A glutamate on one strand of the target offers both its backbone and its acidic side chain to a binder, and the starting design makes hydrogen bonds to each. The target is the UPF0225 protein GZL_01531 from Actinomycetes (the sequence may be one domain of it), and the binder is a 93-residue helical minibinder. All structures and binding changes described here are computed predictions, not laboratory observations.

Target sequence: MSKPRKPSRSPKRRTRQQPPAPPTITEDAPCLCGRAASYGECCAPFHQGRATAPTAERLMRSRYSAFAVGDTAYLLRSWHSTTRPAALELDPAQRWTRLEILAATGGTAFHAEGAVAFRAHYTAHGHTDSQEEHSRFVREDGQWVYVDALPDMP

Starting binder: MSDAGEALRFKLQLMVNQGQPSFRSARSAIERLIRRNSPEQARRDFAEVHRLFVEAVEEKYRDEPRILARFLLLAVEMAIYFERVVREKERRQ

A model of the two together, with the target as the first chain:
Amino acid sequence: MSKPRKPSRSPKRRTRQQPPAPPTITEDAPCLCGRAASYGECCAPFHQGRATAPTAERLMRSRYSAFAVGDTAYLLRSWHSTTRPAALELDPAQRWTRLEILAATGGTAFHAEGAVAFRAHYTAHGHTDSQEEHSRFVREDGQWVYVDALPDMP
Amino acid sequence: MSDAGEALRFKLQLMVNQGQPSFRSARSAIERLIRRNSPEQARRDFAEVHRLFVEAVEEKYRDEPRILARFLLLAVEMAIYFERVVREKERRQ
């Protein structure tokens, strides 16, 4: 009776090398979305369909962690039907390293719409960089979903 | 291609893979490309990266006209922005 222990994922020091696959995450690990909670207490219930995100910000964080663990099914079902791509092909050499929430407007339980501005840091193919977006969220069939990027407003 | 040109190319490929065009993200990478290179090098790099981006978008999203249109709008926005900023740098040389 031996259950191999999953390696601890502690990416304190990350080289720019291209590892063969993104690390797996256990439910006890800190959530990749950056909330002070384990994955199992934070984003896993959303990914597993046991709960829905209560706010646009929580939805955005859950989508970030889904990108990080490669959960394309969750990404597609949390996407507004009019903007959803037919499929996603994520780059396995890309590793998400940190998420910053820059602003959030609306998106609470009493709102029909919300917006979240963020900066998501990554390493891939010898690059360390970030992706920024001011993302728009709405309710579709009672659930928060991602729509698209808002324009860069003055 | 310069390091900043390769970074822009990769960032745009990321957007294509994710189905999430973002001018804000592209803008910062264009600014770095222009800041870190001569205008002549920046123009060569941007032209190549822009061409590859349009080709990748049209190949991936040819049957998804709503997404295709959003990415092609981004391609136009980037070209307009690049030209404005690189001309300003050229005037300062």

Each trial mutates the baseline, the best design so far, and is compared with it. Mutated residues always belong to the binder.

## Trial 1: K11→L/R70→S

In this binder, K11→L/R70→S is predicted to reduce binding sharply. K11, on helix 1, forms a salt bridge with target D129 and a hydrogen bond to the backbone of target S130, while R70 on helix 4 only grazes the target. The variant cannot be placed reliably. Leucine can make neither of the lysine's polar contacts, a plausible cause, although the mutations are not separated. The baseline stays.

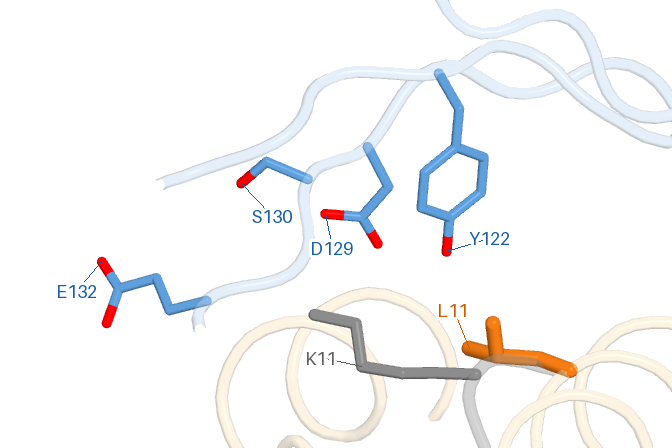
K11→L near target D129 and S130, with the old side chain in gray, the new one in orange and target residues in blue. Throughout, dashed lines are the polar contacts of just the one model drawn; the text goes by what most predictions agree on, which may be fewer bonds.

## Trial 2: Q18→Y/E64→L

The Q18→Y/E64→L variant is predicted to associate far less readily than the baseline. On helix 1, Q18 rests against target F67 and hydrogen-bonds to target Q131. Tyrosine keeps F67, reaches target L90 and W96, and bonds to target Q94 instead. In a binder loop, E64 gives up its hydrogen bond to the backbone of target A86, and leucine settles against target T83. Binder Q20 also loses target R63 and W79. These losses may outweigh the added packing, and neither mutation is kept.

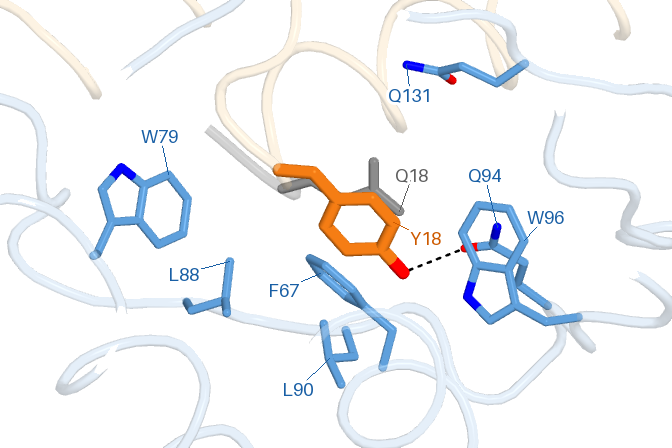
Q18→Y among target F67, L90, Q94, W96 and Q131.

## Trial 3: K60→R/R66→G

The predicted effect of K60→R/R66→G on binding is strongly detrimental. K60 on helix 3 brushes target A87 and E89, and R66 on helix 4 brushes target T82. Such light contacts do not explain why the variant has no dependable pose. Glycine may destabilize helix 4, but it is not tested alone. Both mutations are dropped.

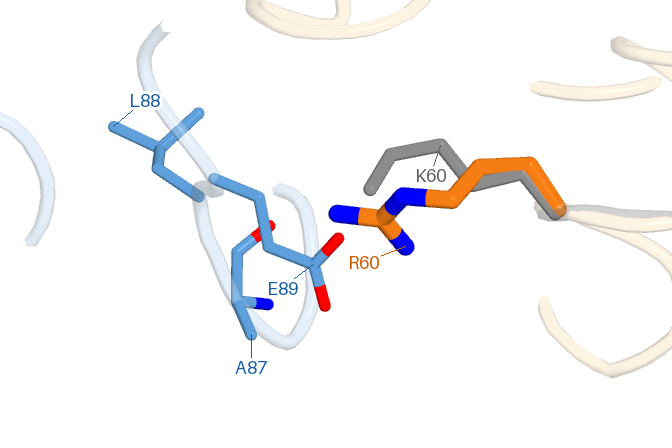
K60→R, laid onto the baseline pose, beside target A87, L88 and E89.

## Trial 4: S25→Y

S25→Y greatly reduces this binder's modelled binding. S25, on helix 2, hydrogen-bonds to the backbone and side chain of target E132, the strand glutamate introduced above. With tyrosine, the binder's placement becomes uncertain. A serine this close to the target backbone probably leaves no room for a ring, and tyrosine carries its hydroxyl much farther out. Serine stays.

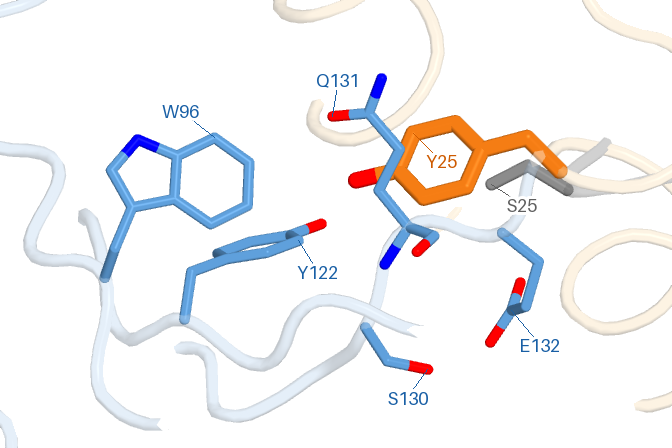
S25→Y, laid onto the baseline pose, near target S130, Q131 and E132.

## Trial 5: Q18→F

The Q18→F variant is expected to associate much less readily than the baseline. Phenylalanine cannot replace the glutamine's hydrogen bond to target Q131, and no trustworthy complex emerges. Together with the tyrosine variant, this suggests that an aromatic ring fits poorly here despite the nearby target F67, though only phenylalanine is tested alone. Q18 is retained.

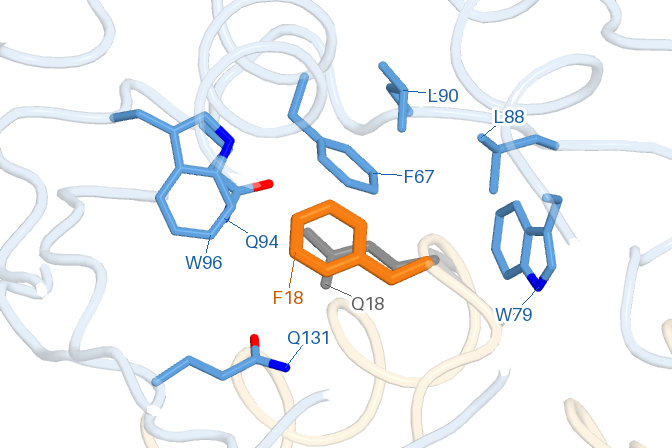
Q18→F among target F67, W79, L90, W96 and Q131.

## Trial 6: R27→K/I67→L

The computed effect of R27→K/I67→L on binding is severely detrimental. R27 on helix 2 pairs with target D152, and I67 on helix 4 lies against target P85. The variant has no well-defined pose, although both changes look conservative. Lysine's shorter reach or leucine's different branching could be responsible. The baseline is unchanged.

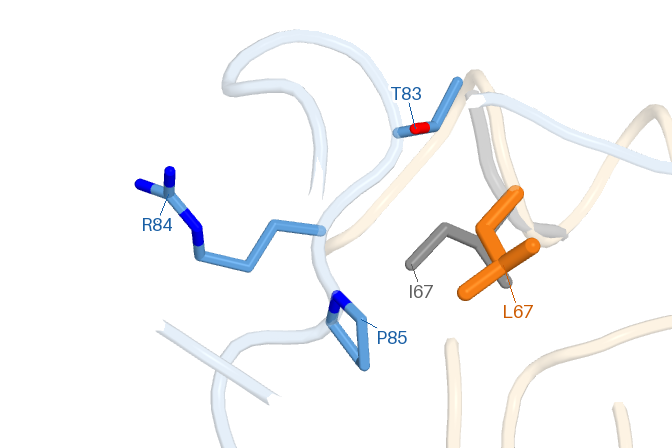
I67→L, laid onto the baseline pose, next to target T83, R84 and P85.

## Trial 7: E64→L

In this binder, E64→L alone is predicted to weaken binding greatly. Glutamate both touches target A86 and hydrogen-bonds to its backbone. Leucine cannot make that bond, and the variant finds no reliable position, which suggests that E64 helps anchor the binder to this target loop. This mutation could also account for trial 2 without any harm from the tyrosine. E64 stays.

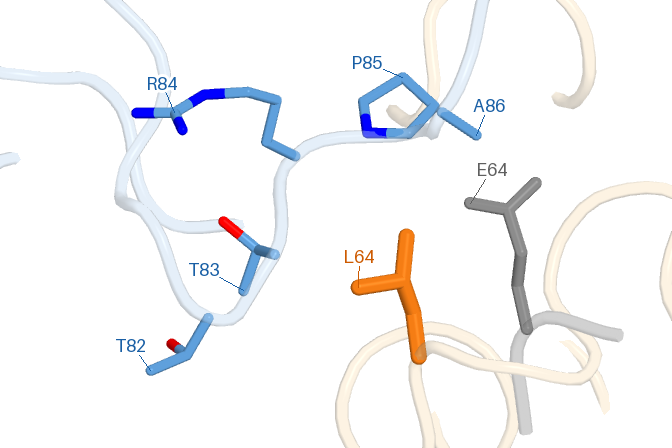
E64→L beside the target loop from T82 to A86.

## Trial 8: A7→V/F10→D

The A7→V/F10→D variant is modelled as associating far less readily than the baseline. On helix 1, A7 just reaches target H127, while F10 lies against target H125 and H127. The new contacts are too uncertain to read. Aspartate puts a charge where a ring was packed, and valine is less suited to a helix than alanine, so either may contribute. Neither is carried forward.

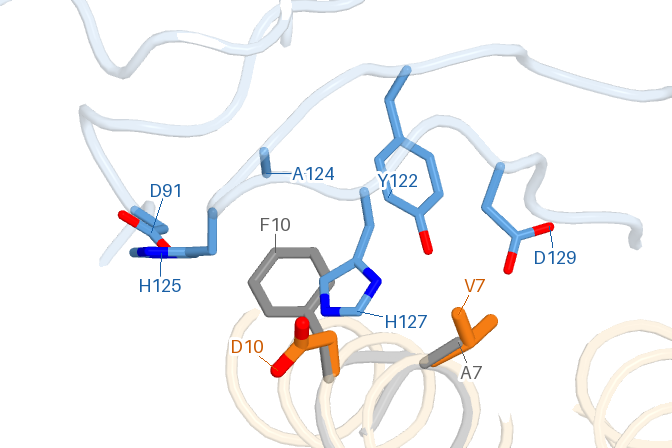
F10→D and A7→V, laid onto the baseline pose, near target H125 and H127.

## Trial 9: F10→A/P21→D

The predicted effect of F10→A/P21→D on binding is strongly favorable. Alanine gives up the ring's packing and only grazes target H127. At loop position 21, proline lightly touches target E133 and A149, and aspartate only A149.

The gains appear elsewhere. Binder K11 adds packing with target D129, binder L14 meets target D91, and binder N17 forms a backbone-to-backbone hydrogen bond with target E89. Meanwhile binder Q18 loses its bond to target Q131, and binder Q20 loses target R63 and W79. Removing the ring or freeing the loop from proline may let helix 1 settle differently, but neither mutation can take sole credit. This variant becomes the baseline.

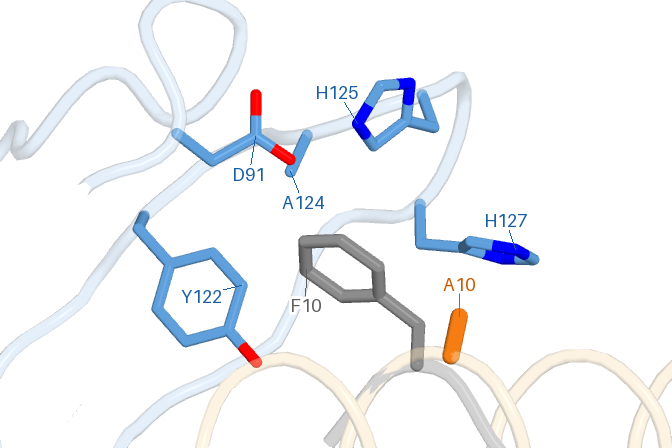
F10→A near target D91, Y122, H125 and H127.

## Trial 10: A10→I

In this binder, A10→I boosts predicted binding. Where alanine hardly reaches target H127, isoleucine sits against target H125. A medium-sized nonpolar side chain appears to recover useful packing without disturbing the rest of the interface. I10 joins D21 in the baseline.

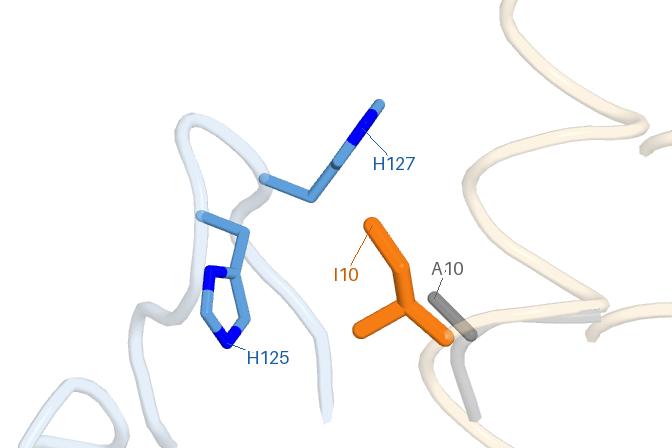
A10→I beside target H125 and H127.

## Trial 11: S22→N/E64→V

The S22→N/E64→V variant is predicted to associate much less readily than the baseline. At loop position 22, asparagine preserves serine's bond to the backbone of target E132 and its contact with target E133. Valine loses the glutamate's packing with target P85 and A86, along with the bond to the A86 backbone. Binder I67 gains target T83, and binder Q18 loses target L90. Given trial 7, E64→V is the likelier cause. Both mutations are dropped.

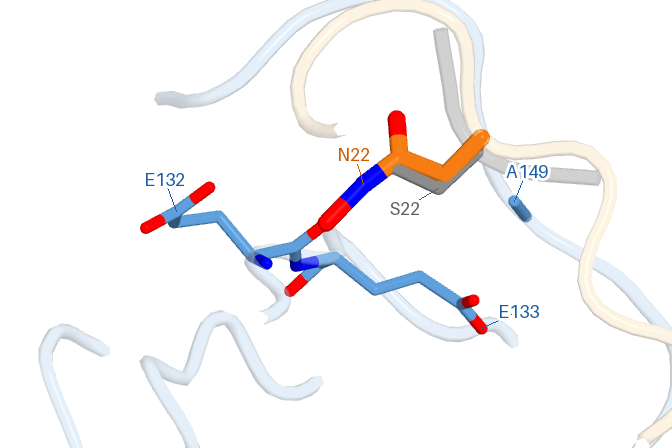
S22→N next to target E132, E133 and A149.

## Trial 12: L14→Y/E64→Y

The modelled effect of L14→Y/E64→Y on binding is strongly detrimental. L14, on helix 1, nestles against target D91, Q94 and Y122, and E64 holds the target loop at A86. The variant cannot be positioned with confidence. Crowding at position 14, loss of the glutamate's hydrogen bond, or both could explain this. The baseline stands.

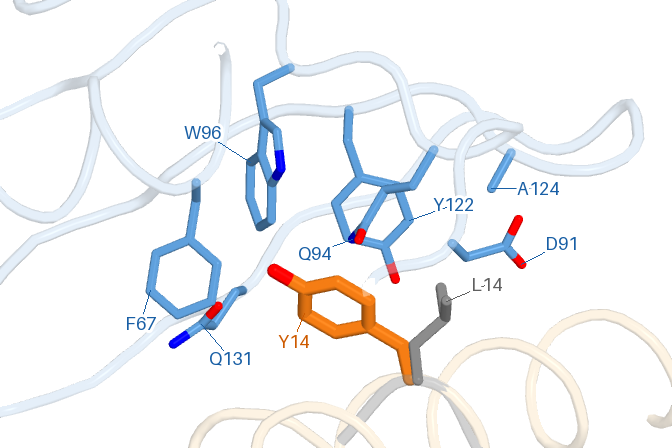
L14→Y, laid onto the baseline pose, among target D91, Q94, W96 and Y122.

## Trial 13: L14→Y/Q20→F

L14→Y/Q20→F sharply reduces this binder's computed binding. Tyrosine keeps target Q94 but trades target D91 and Y122 for W96 and Q131. At loop position 20, phenylalanine lies against target Q131 and E133 without the glutamine's hydrogen bond to Q131. Binder K11 loses its packing with target D129, and binder N17 its backbone bond with target E89. Both were gained in trial 9, so the rings may push helix 1 out of that arrangement. Neither mutation is kept.

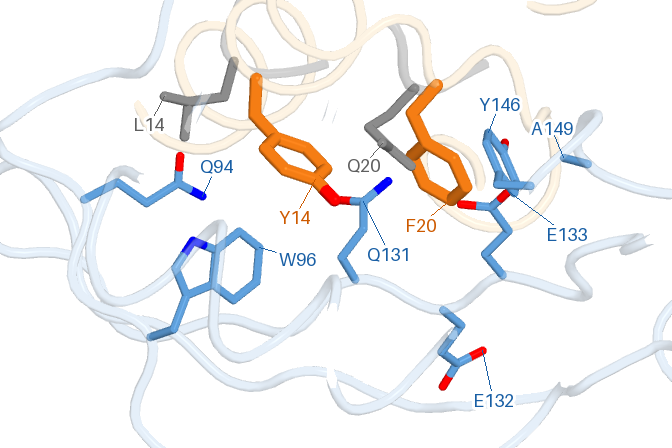
L14→Y and Q20→F near target Q94, W96, Q131 and E133.

## Trial 14: D3→Y

The D3→Y variant is expected to associate far less readily than the baseline. D3, early in helix 1, only skims target H127, whereas tyrosine rests against it and forms a hydrogen bond. Farther away, binder Q20 loses its bond to target Q131. These contacts do not explain so large a drop, a reminder that an added contact need not improve a design. D3 stays.

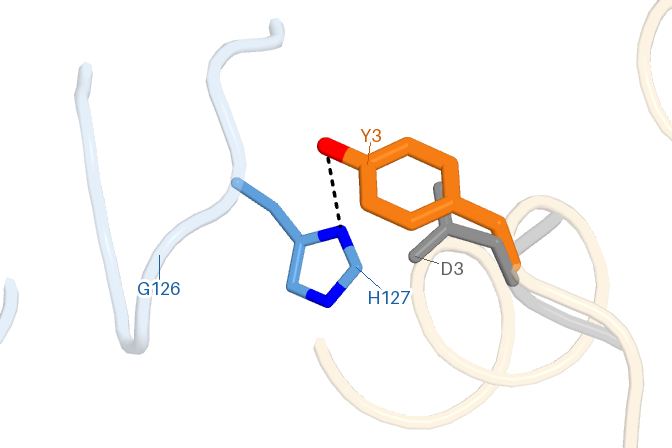
D3→Y beside target G126 and H127.

## Trial 15: A7→K/E64→S

The predicted effect of A7→K/E64→S on binding is highly detrimental. Lysine keeps the contact that A7 now makes with target H127 and adds a hydrogen bond to the backbone of target T128. Binder K11 and Q18 gain contacts with target Q131, though Q18 leaves target L90. Serine at position 64 has no lasting contact and is probably too short to reach target A86, a loss that may outweigh the gains. The baseline is retained.

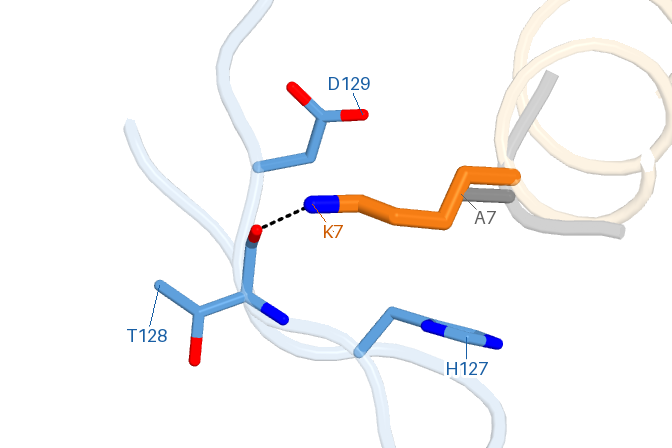
A7→K near target H127, T128 and D129.

## Trial 16: Q20→R

In this binder, Q20→R leaves predicted binding about the same. Arginine keeps the packing with target Q131, loses the hydrogen bond to it, and gains contact with target Y146 and a salt bridge with target E133. It also brings its positive charge close to target R63, so gains and costs may cancel. Q20 stays.

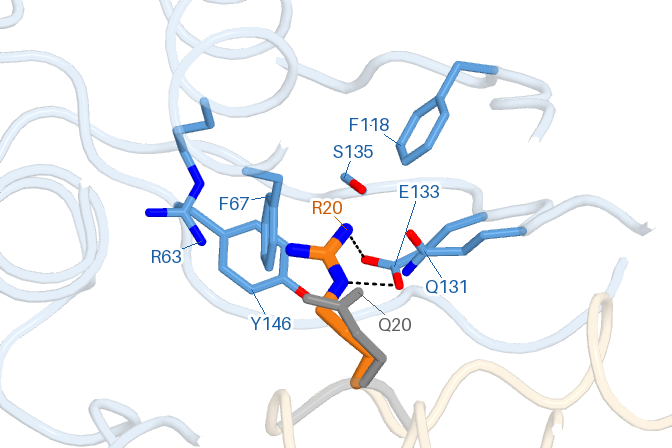
Q20→R among target R63, Q131, E133 and Y146.

## Final design

The best design is the variant from trial 10, which carries F10→I/P21→D relative to the start. Its predicted binding is far better than the starting binder's, and its interface is modelled with confidence.

Final binder: MSDAGEALRIKLQLMVNQGQDSFRSARSAIERLIRRNSPEQARRDFAEVHRLFVEAVEEKYRDEPRILARFLLLAVEMAIYFERVVREKERRQ

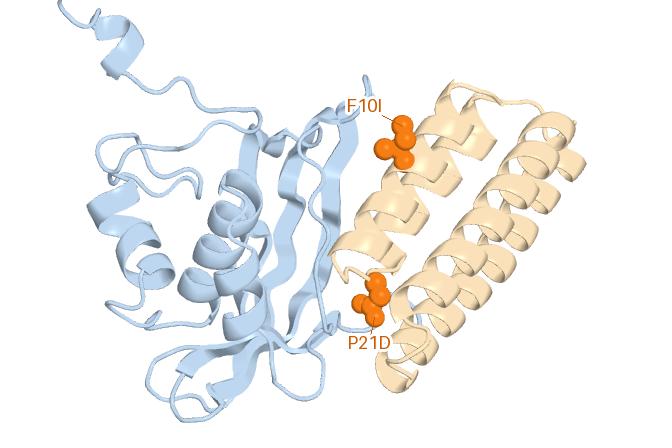
The final complex, with the target in pale blue, the binder in pale orange and the side chains from F10→I/P21→D as orange spheres.

## What the target wants

The predictions favor a binder that hydrogen-bonds to the target's exposed backbone. Binder K11 reaches target S130, binder S22 and S25 reach target E132, and binder N17, K60 and E64 reach target E89, A87 and A86, respectively. Glutamate is preferred at 64: every variant replacing it fares far worse, though only leucine is tested alone. Positive side chains meet the target's acids, with binder K11 and R32 at target D129 and binder R24 and R27 at target D152.

For packing, the predictions favor medium-sized nonpolar side chains: binder I10 against target H125, binder L14 against target D91, Q94 and Y122, and binder I67 against target P85. On the binder, isoleucine beats alanine at 10, position 20 accepts glutamine or arginine, and D21 belongs to the best design although its own contribution is unknown.

The predictions argue against tyrosine at binder positions 3 and 25 and phenylalanine at 18. Rings at 14 and 20 are also suspect, though that evidence comes only from paired mutations.